Substitutions in a nanobody against an archaeal antitoxin domain protein

Our target was an antitoxin Xre/MbcA/ParS-like toxin-binding domain-containing protein from Archaea.

Target sequence: MYIDDLLKQDKFKELDTFLSEEMHKYAGNDLVKQMLKIWESEASARNWFYSKIIALGNKRPYDFCKEGKIKEVSNLLGRIEHGVYS

Starting nanobody, numbered sequentially along the chain: QVQLQESGGGLVQAGGSLRLSCAVSGSDFSRMVMGWYRQAPGKQREFVASIGSLGSTRYRDSVKGRFTISRDNAKNTVYLQMNSLKPEDTAVYYCNALRVRLEETITVQDYWGQGTQVTVSS

A model of the two together, with the target as the first chain:
Amino acid sequence: MYIDDLLKQDKFKELDTFLSEEMHKYAGNDLVKQMLKIWESEASARNWFYSKIIALGNKRPYDFCKEGKIKEVSNLLGRIEHGVYS
Amino acid sequence: QVQLQESGGGLVQAGGSLRLSCAVSGSDFSRMVMGWYRQAPGKQREFVASIGSLGSTRYRDSVKGRFTISRDNAKNTVYLQMNSLKPEDTAVYYCNALRVRLEETITVQDYWGQGTQVTVSS
């Protein structure tokens, strides 16, 4: 699907709905709370959750959560919140 | 293959009600974002309502409070309950399914029904 078609039909909001629902499903309530504390908005949390992260071996937090590695994502957020990057 | 079939359109007097249905064949209905769009003669197709896989809803401002979107995942069907209909609601109503795949890249595909005519007389 072309980006222009999404804009013309106002479908970016529908994509955002899907991505948010999927994020909440795989991250779970505790990690979502942690992400919202750090990123301060649903949109910013989504952007981070679906971005490739060097500290995660260029995988997305989504990829880790889908593999059941939610704790590794939570530990990374803890390091970010307290200024420790690894 | 994903196929969408609308039903429930017709002629109704202003102030009346209609319920549209959209039956979805194929796989993955429960993971799709479902929506209703409409197109009046000589106008561009416009968004009416959407419902996410977990039930989050969104509405065009002009139909808020009058229209209700819902889904029944057991029947692979999405509904649009239209109350307090006005002549300006006259249009062909289209069902839409949005499929998002989260692989190495995010890819998006949508599917459309054939449309059902809604005519609201004054």
């Amino acid at each position: 699907m072309y980006i222009d078609d999404l804009l013309k039909q106002d479908k970016f909001k529908e994509l955002d709905t899907f991505l948010s629902e999927e994020m909440h499903k795989y991250a779970g309530n505790d990690l979502v709370k942690q992400m919202l504390k750090i990123w301060e908005s649903e949109a910013s949390a989504r952007n981070w959750f679906y971005s490739k992260i060097i500290a995660l071996g260029n995988k997305r937090p989504y990829d880790f959560c889908k593999e059941g590695k939610i704790k590794e994502v939570s530990n990374l957020l803890g390091r970010i919140e307290h200024g420790v990057y690894s | 293959q994903v196929q969408l079939q609308e039903s429930g359109g017709g002629l109704v007097q202003a102030g009346g009600s209609l319920r549209l249905s959209c039956a979805v064949s194929g796989s993955d209905f429960s993971r799709m974002v479902m929506g209703w769009y409409r197109q009046a003669p000589g106008k561009q197709r416009e968004f009416v309502a959407s419902i996410g896989s977990l039930g989050s809803t969104r509405y065009r401002d002009s139909v808020k409070g009058r229209f209700t979107i819902s889904r029944d995942n057991a029947k692979n069907t999405v509904y649009l309950q239209m109350n307090s209909l006005k002549p300006e609601d006259t249009a062909v109503y289209y069902c839409n399914a949005l499929r998002v795949r989260l692989e190495e890249t995010i890819t998006v595909q949508d599917y459309w029904g054939q449309g059902t005519q809604v005519t609201v007389s004054s």

Every structure I describe was computed, and every effect rests on a model's assessment of the interface, not on a measurement.

We began with I106R, in the binder's CDR3, where Ile106 only grazed the target's Leu19 and Arg60. In this variant, the predicted interaction was greatly weakened. The model could no longer place the binder with confidence. Perhaps a long, positive side chain was unwelcome between a leucine and another arginine.

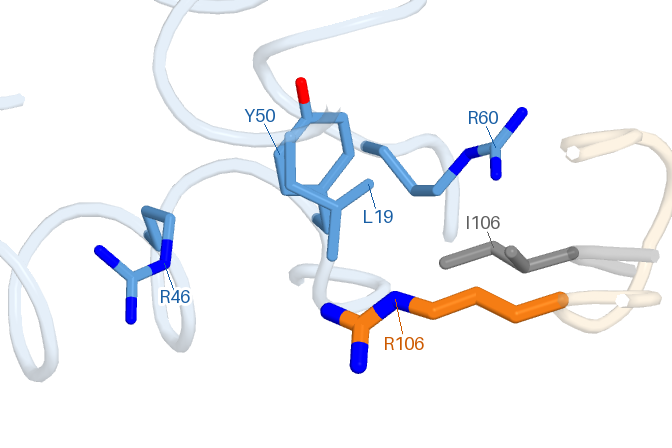
I106R near the target's Leu19, Tyr50 and Arg60, with the old side chain in gray, the new one in orange and target residues in blue. Dashes in these pictures mark polar contacts in a single prediction; a bond that most other predictions lack is treated as absent in the text.

The next round, again from the starting design, combined L102Y and E103Q in CDR3. Leu102 nestled against the target's Phe18, Leu19, Glu22, Tyr50 and Tyr62, while Glu103 used its backbone to hydrogen-bond to the target's Arg60. The variant was predicted to be a far weaker binder. No reliable complex emerged. Tyrosine may have been too bulky, though the lost charge at 103 could also have mattered.

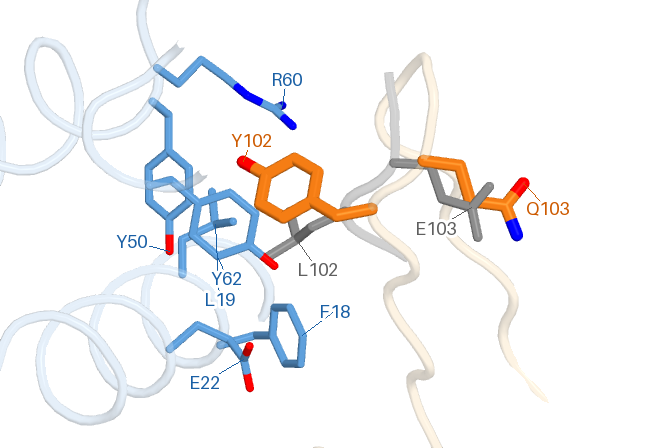
L102Y and E103Q with the target's Phe18, Leu19, Glu22, Tyr50, Arg60 and Tyr62.

Then came L102F, at that same largely hydrophobic patch, with D110E, at a CDR3 aspartate that formed a salt bridge with the target's Lys11. Together they left the modelled hold much looser. The binder's position was again uncertain. Both substitutions kept the general chemistry but added size, so either might have spoiled a close fit.

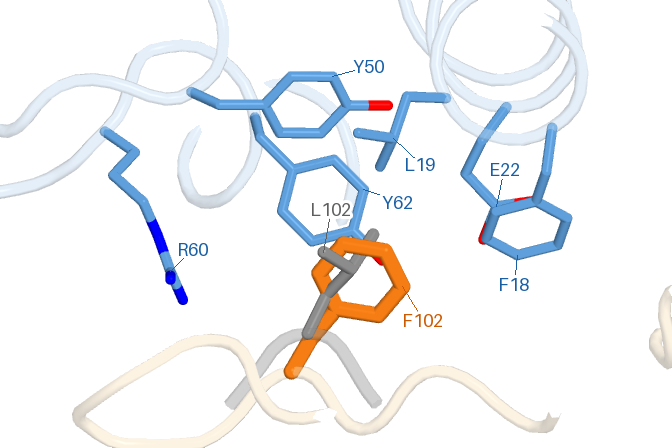
L102F among the target's Phe18, Leu19, Glu22, Tyr50 and Tyr62.

L102G, tried alone, removed the side chain that lay against those target residues. The change badly hurt predicted binding. It gave no trustworthy arrangement to inspect, but the leucine was probably an anchor, and glycine would both empty its site and loosen the loop.

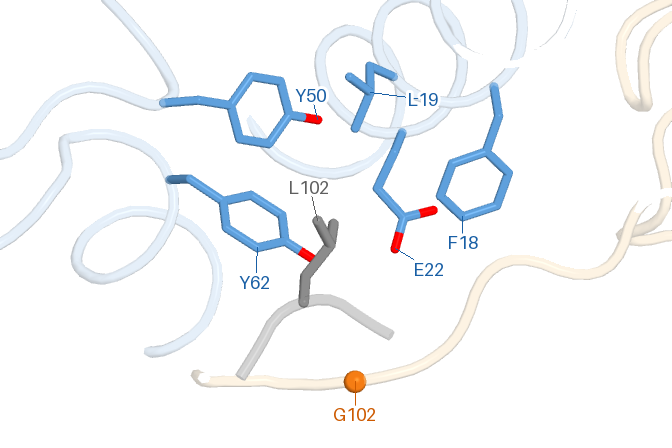
L102G with the target's Phe18, Leu19, Glu22, Tyr50 and Tyr62.

We next paired R58K with V100L. In CDR2, Arg58 formed a salt bridge with the target's Glu14, hydrogen-bonded to the backbone of Asp10 and lay against the like-charged Lys13. In CDR3, Val100 rested on the target's Leu15 and Phe18. The computed interaction was sharply weakened, with no dependable docking. Lysine lacks arginine's broad hydrogen-bonding group, and leucine branches differently from valine, so either was a plausible cause.

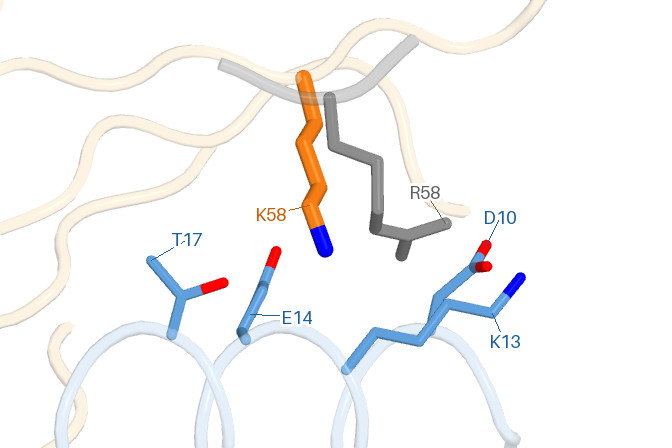
R58K beside the target's Asp10, Lys13, Glu14 and Thr17.

The following round was G52S, in CDR2, where the glycine hardly reached the target's Thr17 and Glu21. The variant was predicted to be a stronger binder, and became the best design so far. Ser52 hydrogen-bonded to Glu21, while the binder's Ser53 and Leu54 gave up their hydrogen bonds to it. Farther away, the binder's Ile106 settled onto the target's Leu19 and Tyr50. A small hydroxyl apparently suited the glutamate and may have helped seat the whole binder.

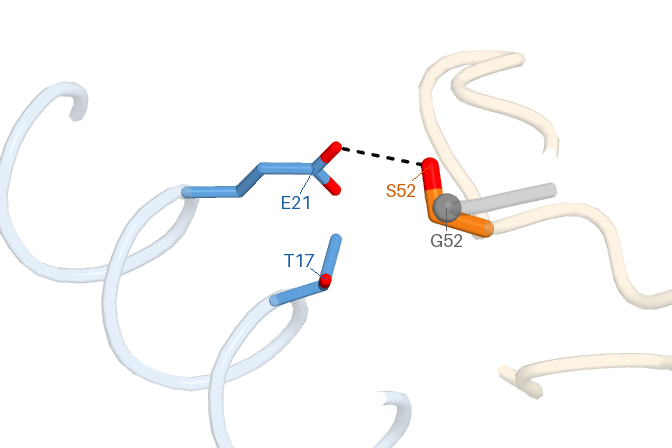
G52S beside the target's Thr17 and Glu21.

On that background we tried S53A and R58Y. Ser53 now only brushed the target's Glu21, while Arg58 kept its earlier contacts and also had a salt bridge to the target's Asp10. The pair left the predicted hold far looser. Ala53 remained marginal, and Tyr58 lay against the target's Lys13 and Thr17, hydrogen-bonding to the latter. I suspect this was poor compensation for the lost salt bridges, although neither substitution was tested alone.

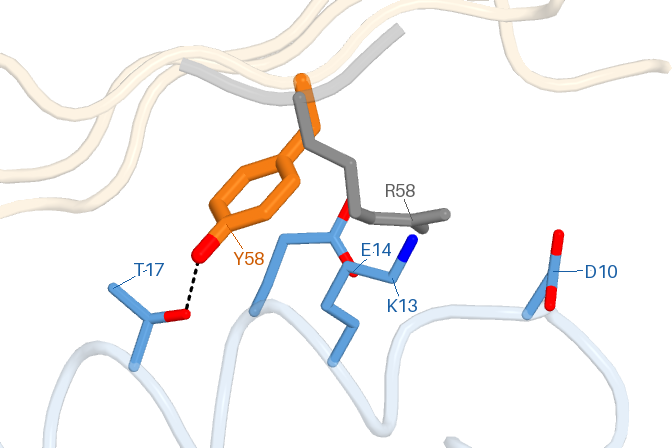
R58Y with the target's Asp10, Lys13, Glu14 and Thr17.

Q109A shortened a CDR3 glutamine that had no lasting contact with the target. The change was essentially neutral for predicted binding, and was not kept. Alanine made no steady contact either, so this side chain probably contributed little.

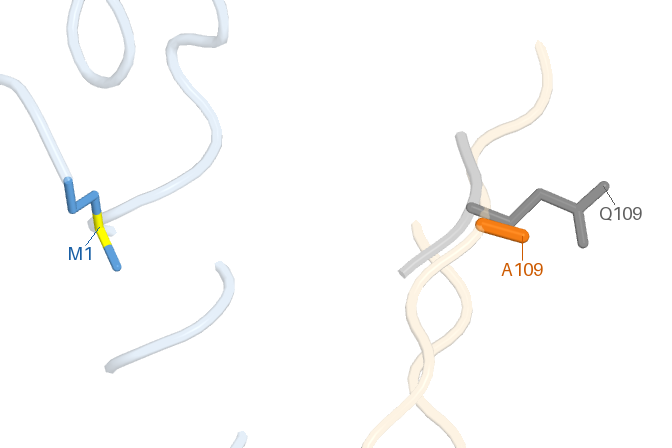
Q109A shown with the target's Met1.

V100I enlarged the binder's valine on the target's Leu15 and Phe18. Here the modelled interaction was preserved, and valine stayed in the design. Isoleucine covered the same residues, while the binder's Leu102 traded contact with the target's Tyr50 for Leu19. The site seemed to tolerate a slightly larger hydrophobic residue with valine's branching.

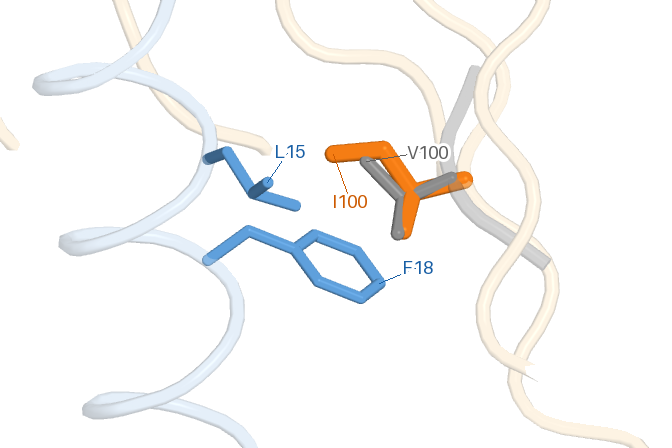
V100I against the target's Leu15 and Phe18.

Another round combined N96L and I106P in CDR3. Asn96 hydrogen-bonded to the target's Lys11, and Ile106 sat on its Leu19 and Tyr50. The variant was predicted to be a weaker binder than the best design so far. Leu96 found no stable partner, Pro106 made only glancing contacts, and the binder's Arg58 let go of the target's Asp10. Losing either the hydrogen bond or the hydrophobic packing could have been responsible.

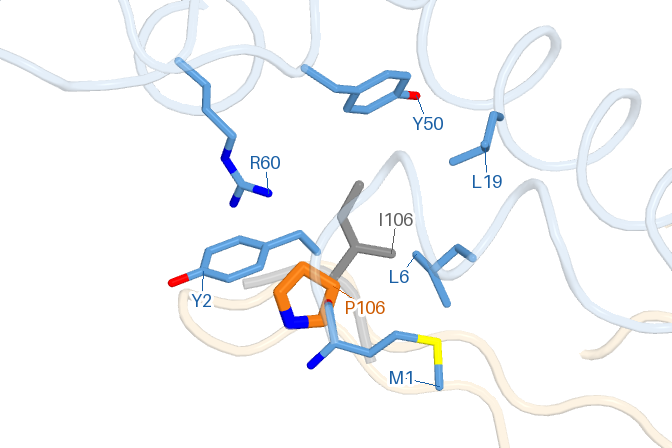
I106P with the target's Met1, Leu6, Leu19, Tyr50 and Arg60.

We then made L54W and D110N. Leu54, in CDR2, leaned on the target's Glu21, while Asp110 touched its Met1 and paired with its Lys11. These left the computed hold much looser. Trp54 reached the target's Glu21 and Lys25, but Asn110 scarcely met Lys11, and the binder's Arg58 lost its salt bridge to Asp10. Removing the charge opposite Lys11 was a likely cost, though the tryptophan may have contributed.

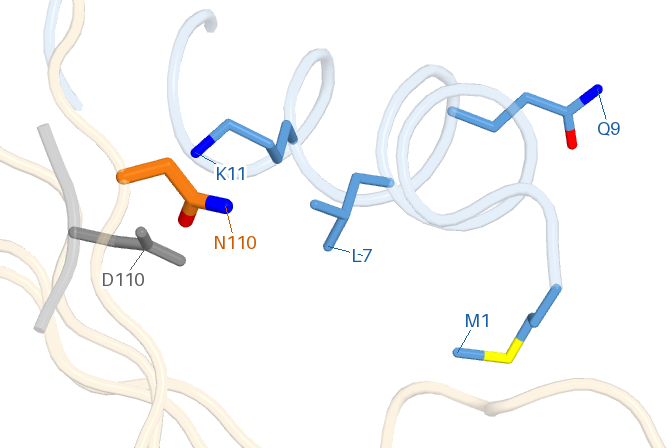
D110N near the target's Met1 and Lys11.

Next were T105G and V108A, both in CDR3. Thr105 had no consistent target contact, while Val108 lay on the target's Leu6 and Leu15. The combination was about neutral for predicted binding, and was not carried forward. The backbone of Gly105 took over from Glu103 in hydrogen-bonding to the target's Arg60, and Ala108 lost the valine's packing. A gain and a loss might have cancelled.

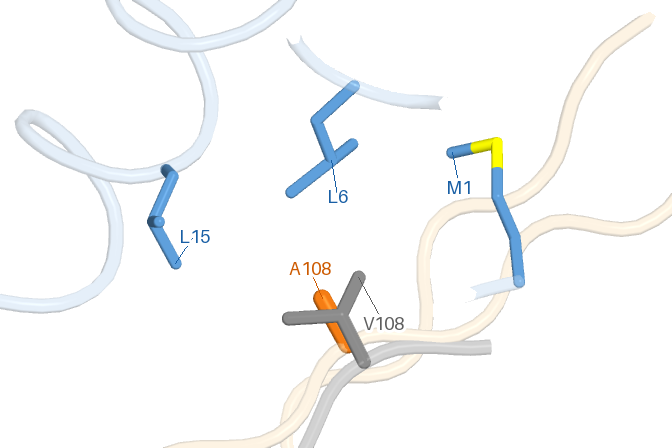
V108A with the target's Met1, Leu6 and Leu15.

Back in CDR2, we tried S53T with S56K. Both serines were at the fringe of the target's Glu21, with Ser56 also skimming its Thr17. In this variant, the predicted interaction was strengthened, and both substitutions joined Ser52 in the best design so far. Thr53 now packed against the target's Phe18, while Lys56 remained peripheral. Threonine's extra methyl group may have helped, as may a positive charge near an acidic surface, but the round could not separate them.

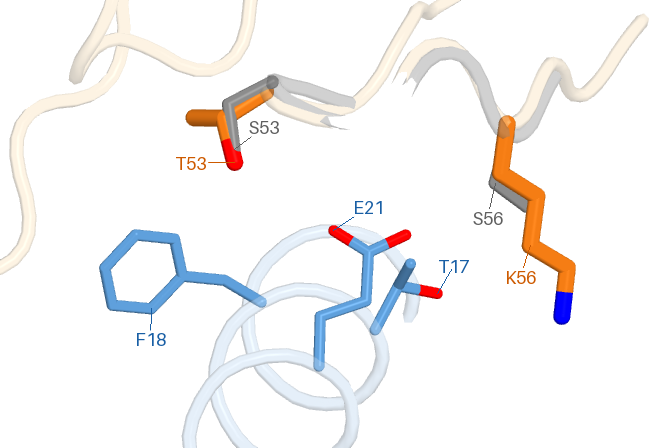
S53T and S56K near the target's Thr17, Phe18 and Glu21.

From there we made L54N and D110W, replacing the leucine on the target's Glu21 and the aspartate on its Met1 and Lys11. The result was predicted to be a much weaker binder. Asn54 gained a hydrogen bond to Glu21, but Trp110 merely lay against Lys11, and the binder's Asn96 and Trp112 lost touch with that lysine. Disruption around Lys11 seemed the likelier cause, though position 54 had again changed too.

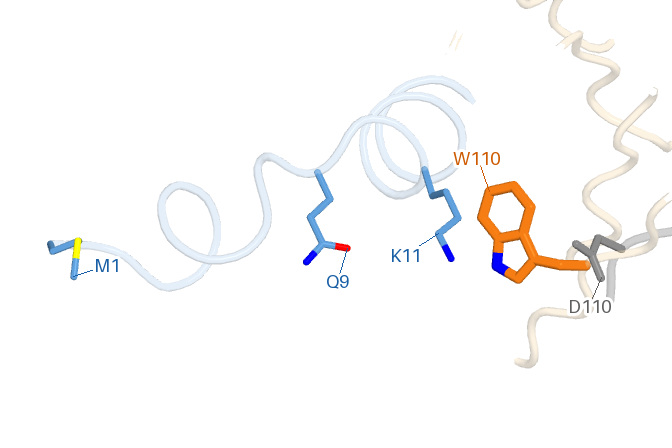
D110W with the target's Met1, Gln9 and Lys11.

L98R altered a CDR3 leucine in light contact with the target's Met1, Leu6, Lys11, Glu14 and Leu15. It left the modelled hold far looser. Arg98 formed no salt bridge with Glu14 and hovered near the target's Lys11 and Lys13, while the binder's Val33 and Arg58 lost their packing on Glu14 and Lys13, respectively. A bulky positive group near those lysines probably disturbed the neighbouring contacts.

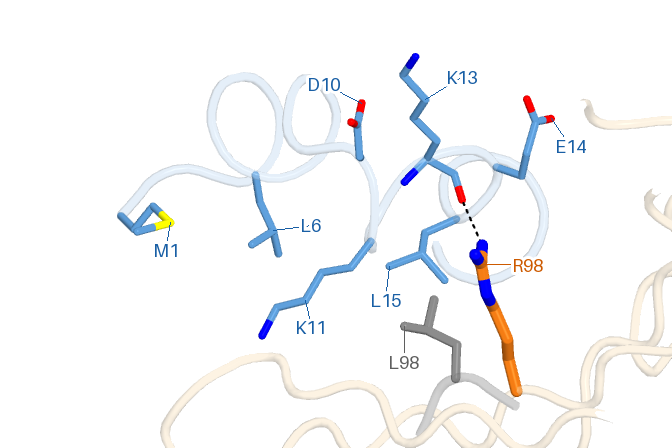
L98R among the target's Leu6, Lys11, Lys13, Glu14 and Leu15.

S52R replaced the binder's serine that hydrogen-bonded to the target's Glu21. The change severely hurt predicted binding. Arg52 did form a salt bridge with Glu21 and touched the target's Thr17, but the binder's Val33 came away from Glu14 and Phe18, and Thr53 also left Phe18. The long side chain seemed to gain its charge pair at the expense of the surrounding fit.

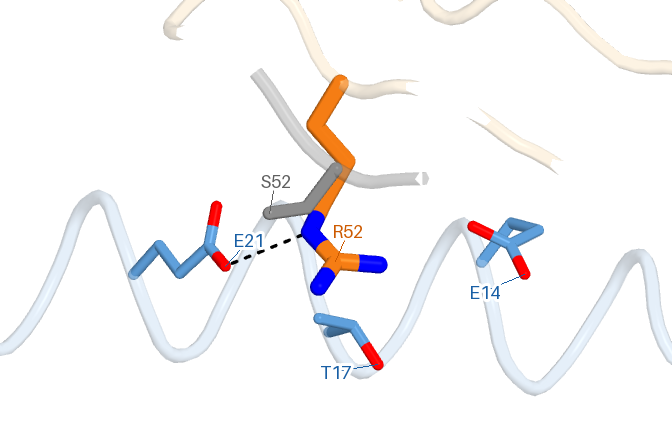
S52R with the target's Glu14, Thr17 and Glu21.

We then tried T105G alone, at the CDR3 threonine that had no steady partner on the target. The computed interaction was strengthened, giving a new best design so far. Once again the backbone of Gly105 replaced that of Glu103 in bonding to the target's Arg60. Glycine's flexibility may have let the loop turn more comfortably. This suggested that V108A had masked a benefit earlier, although CDR2 had also changed since then.

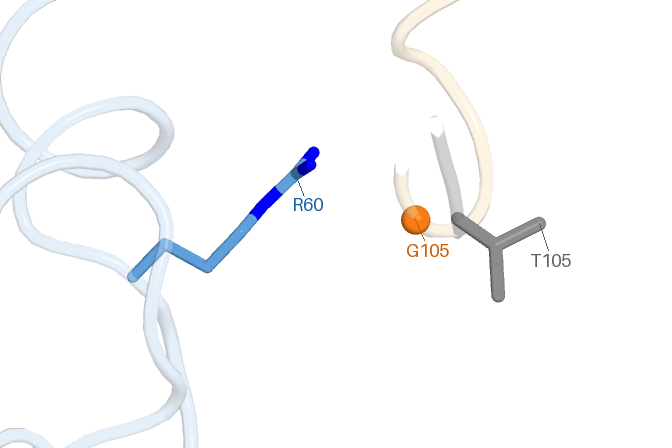
T105G beside the target's Arg60.

S52K and V100T came next, replacing the serine bonded to the target's Glu21 and the valine on its Leu15 and Phe18. The variant was predicted to be a far weaker binder, and the model found no convincing placement. Lysine may have crowded position 52, as arginine seemed to, while threonine would bring a hydroxyl to a hydrophobic contact. Either could have been enough.

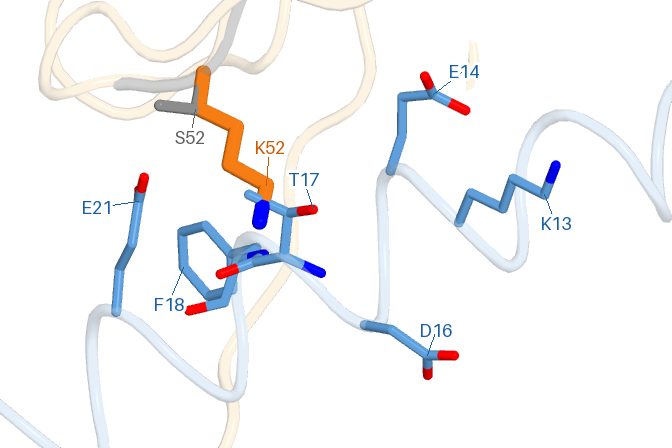
S52K, laid onto the earlier design's pose, with the target's Glu14, Thr17, Phe18 and Glu21.

The best design overall carried G52S, S53T, S56K and T105G. It was predicted to bind far better than the starting nanobody, with a confidently modelled interface.

Final sequence: QVQLQESGGGLVQAGGSLRLSCAVSGSDFSRMVMGWYRQAPGKQREFVASISTLGKTRYRDSVKGRFTISRDNAKNTVYLQMNSLKPEDTAVYYCNALRVRLEEGITVQDYWGQGTQVTVSS

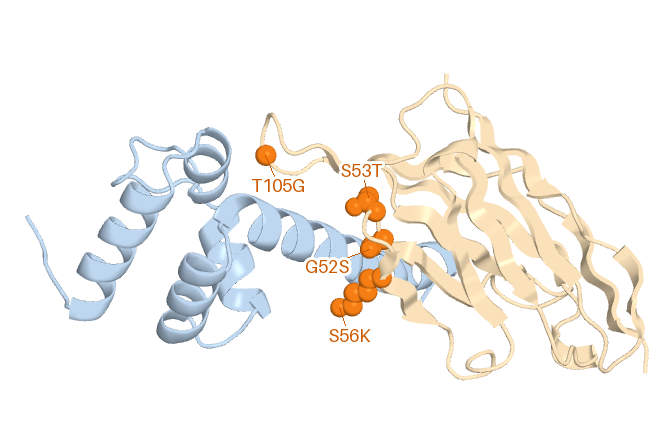
The final complex, with the target in pale blue, the binder in pale orange and side chains that differ from the start as orange spheres.

So what did this target want? The predictions favored well-fitted aliphatic side chains on its hydrophobic surface: the binder's Leu102 against the target's Tyr50 and Tyr62, Ile106 on Leu19 and Tyr50, valine or isoleucine at 100 on Leu15 and Phe18, and probably Val108 on Leu15. The binder's Val33 and Thr53 also covered Phe18, and a flexible glycine at 105 offered its backbone to the target's Arg60.

For the charged surface, the predictions favored a small hydrogen-bonding serine at binder position 52, facing the target's Glu21. They also supported keeping Arg58 opposite the target's Glu14 and Asp110 opposite its Lys11, though those positions were only changed alongside others. They argued against long positive side chains at 52, 98 and 106, against glycine at 102, and less certainly against aromatic rings there. In these models, a new salt bridge or hydrogen bond was worth little when the surrounding contacts were lost.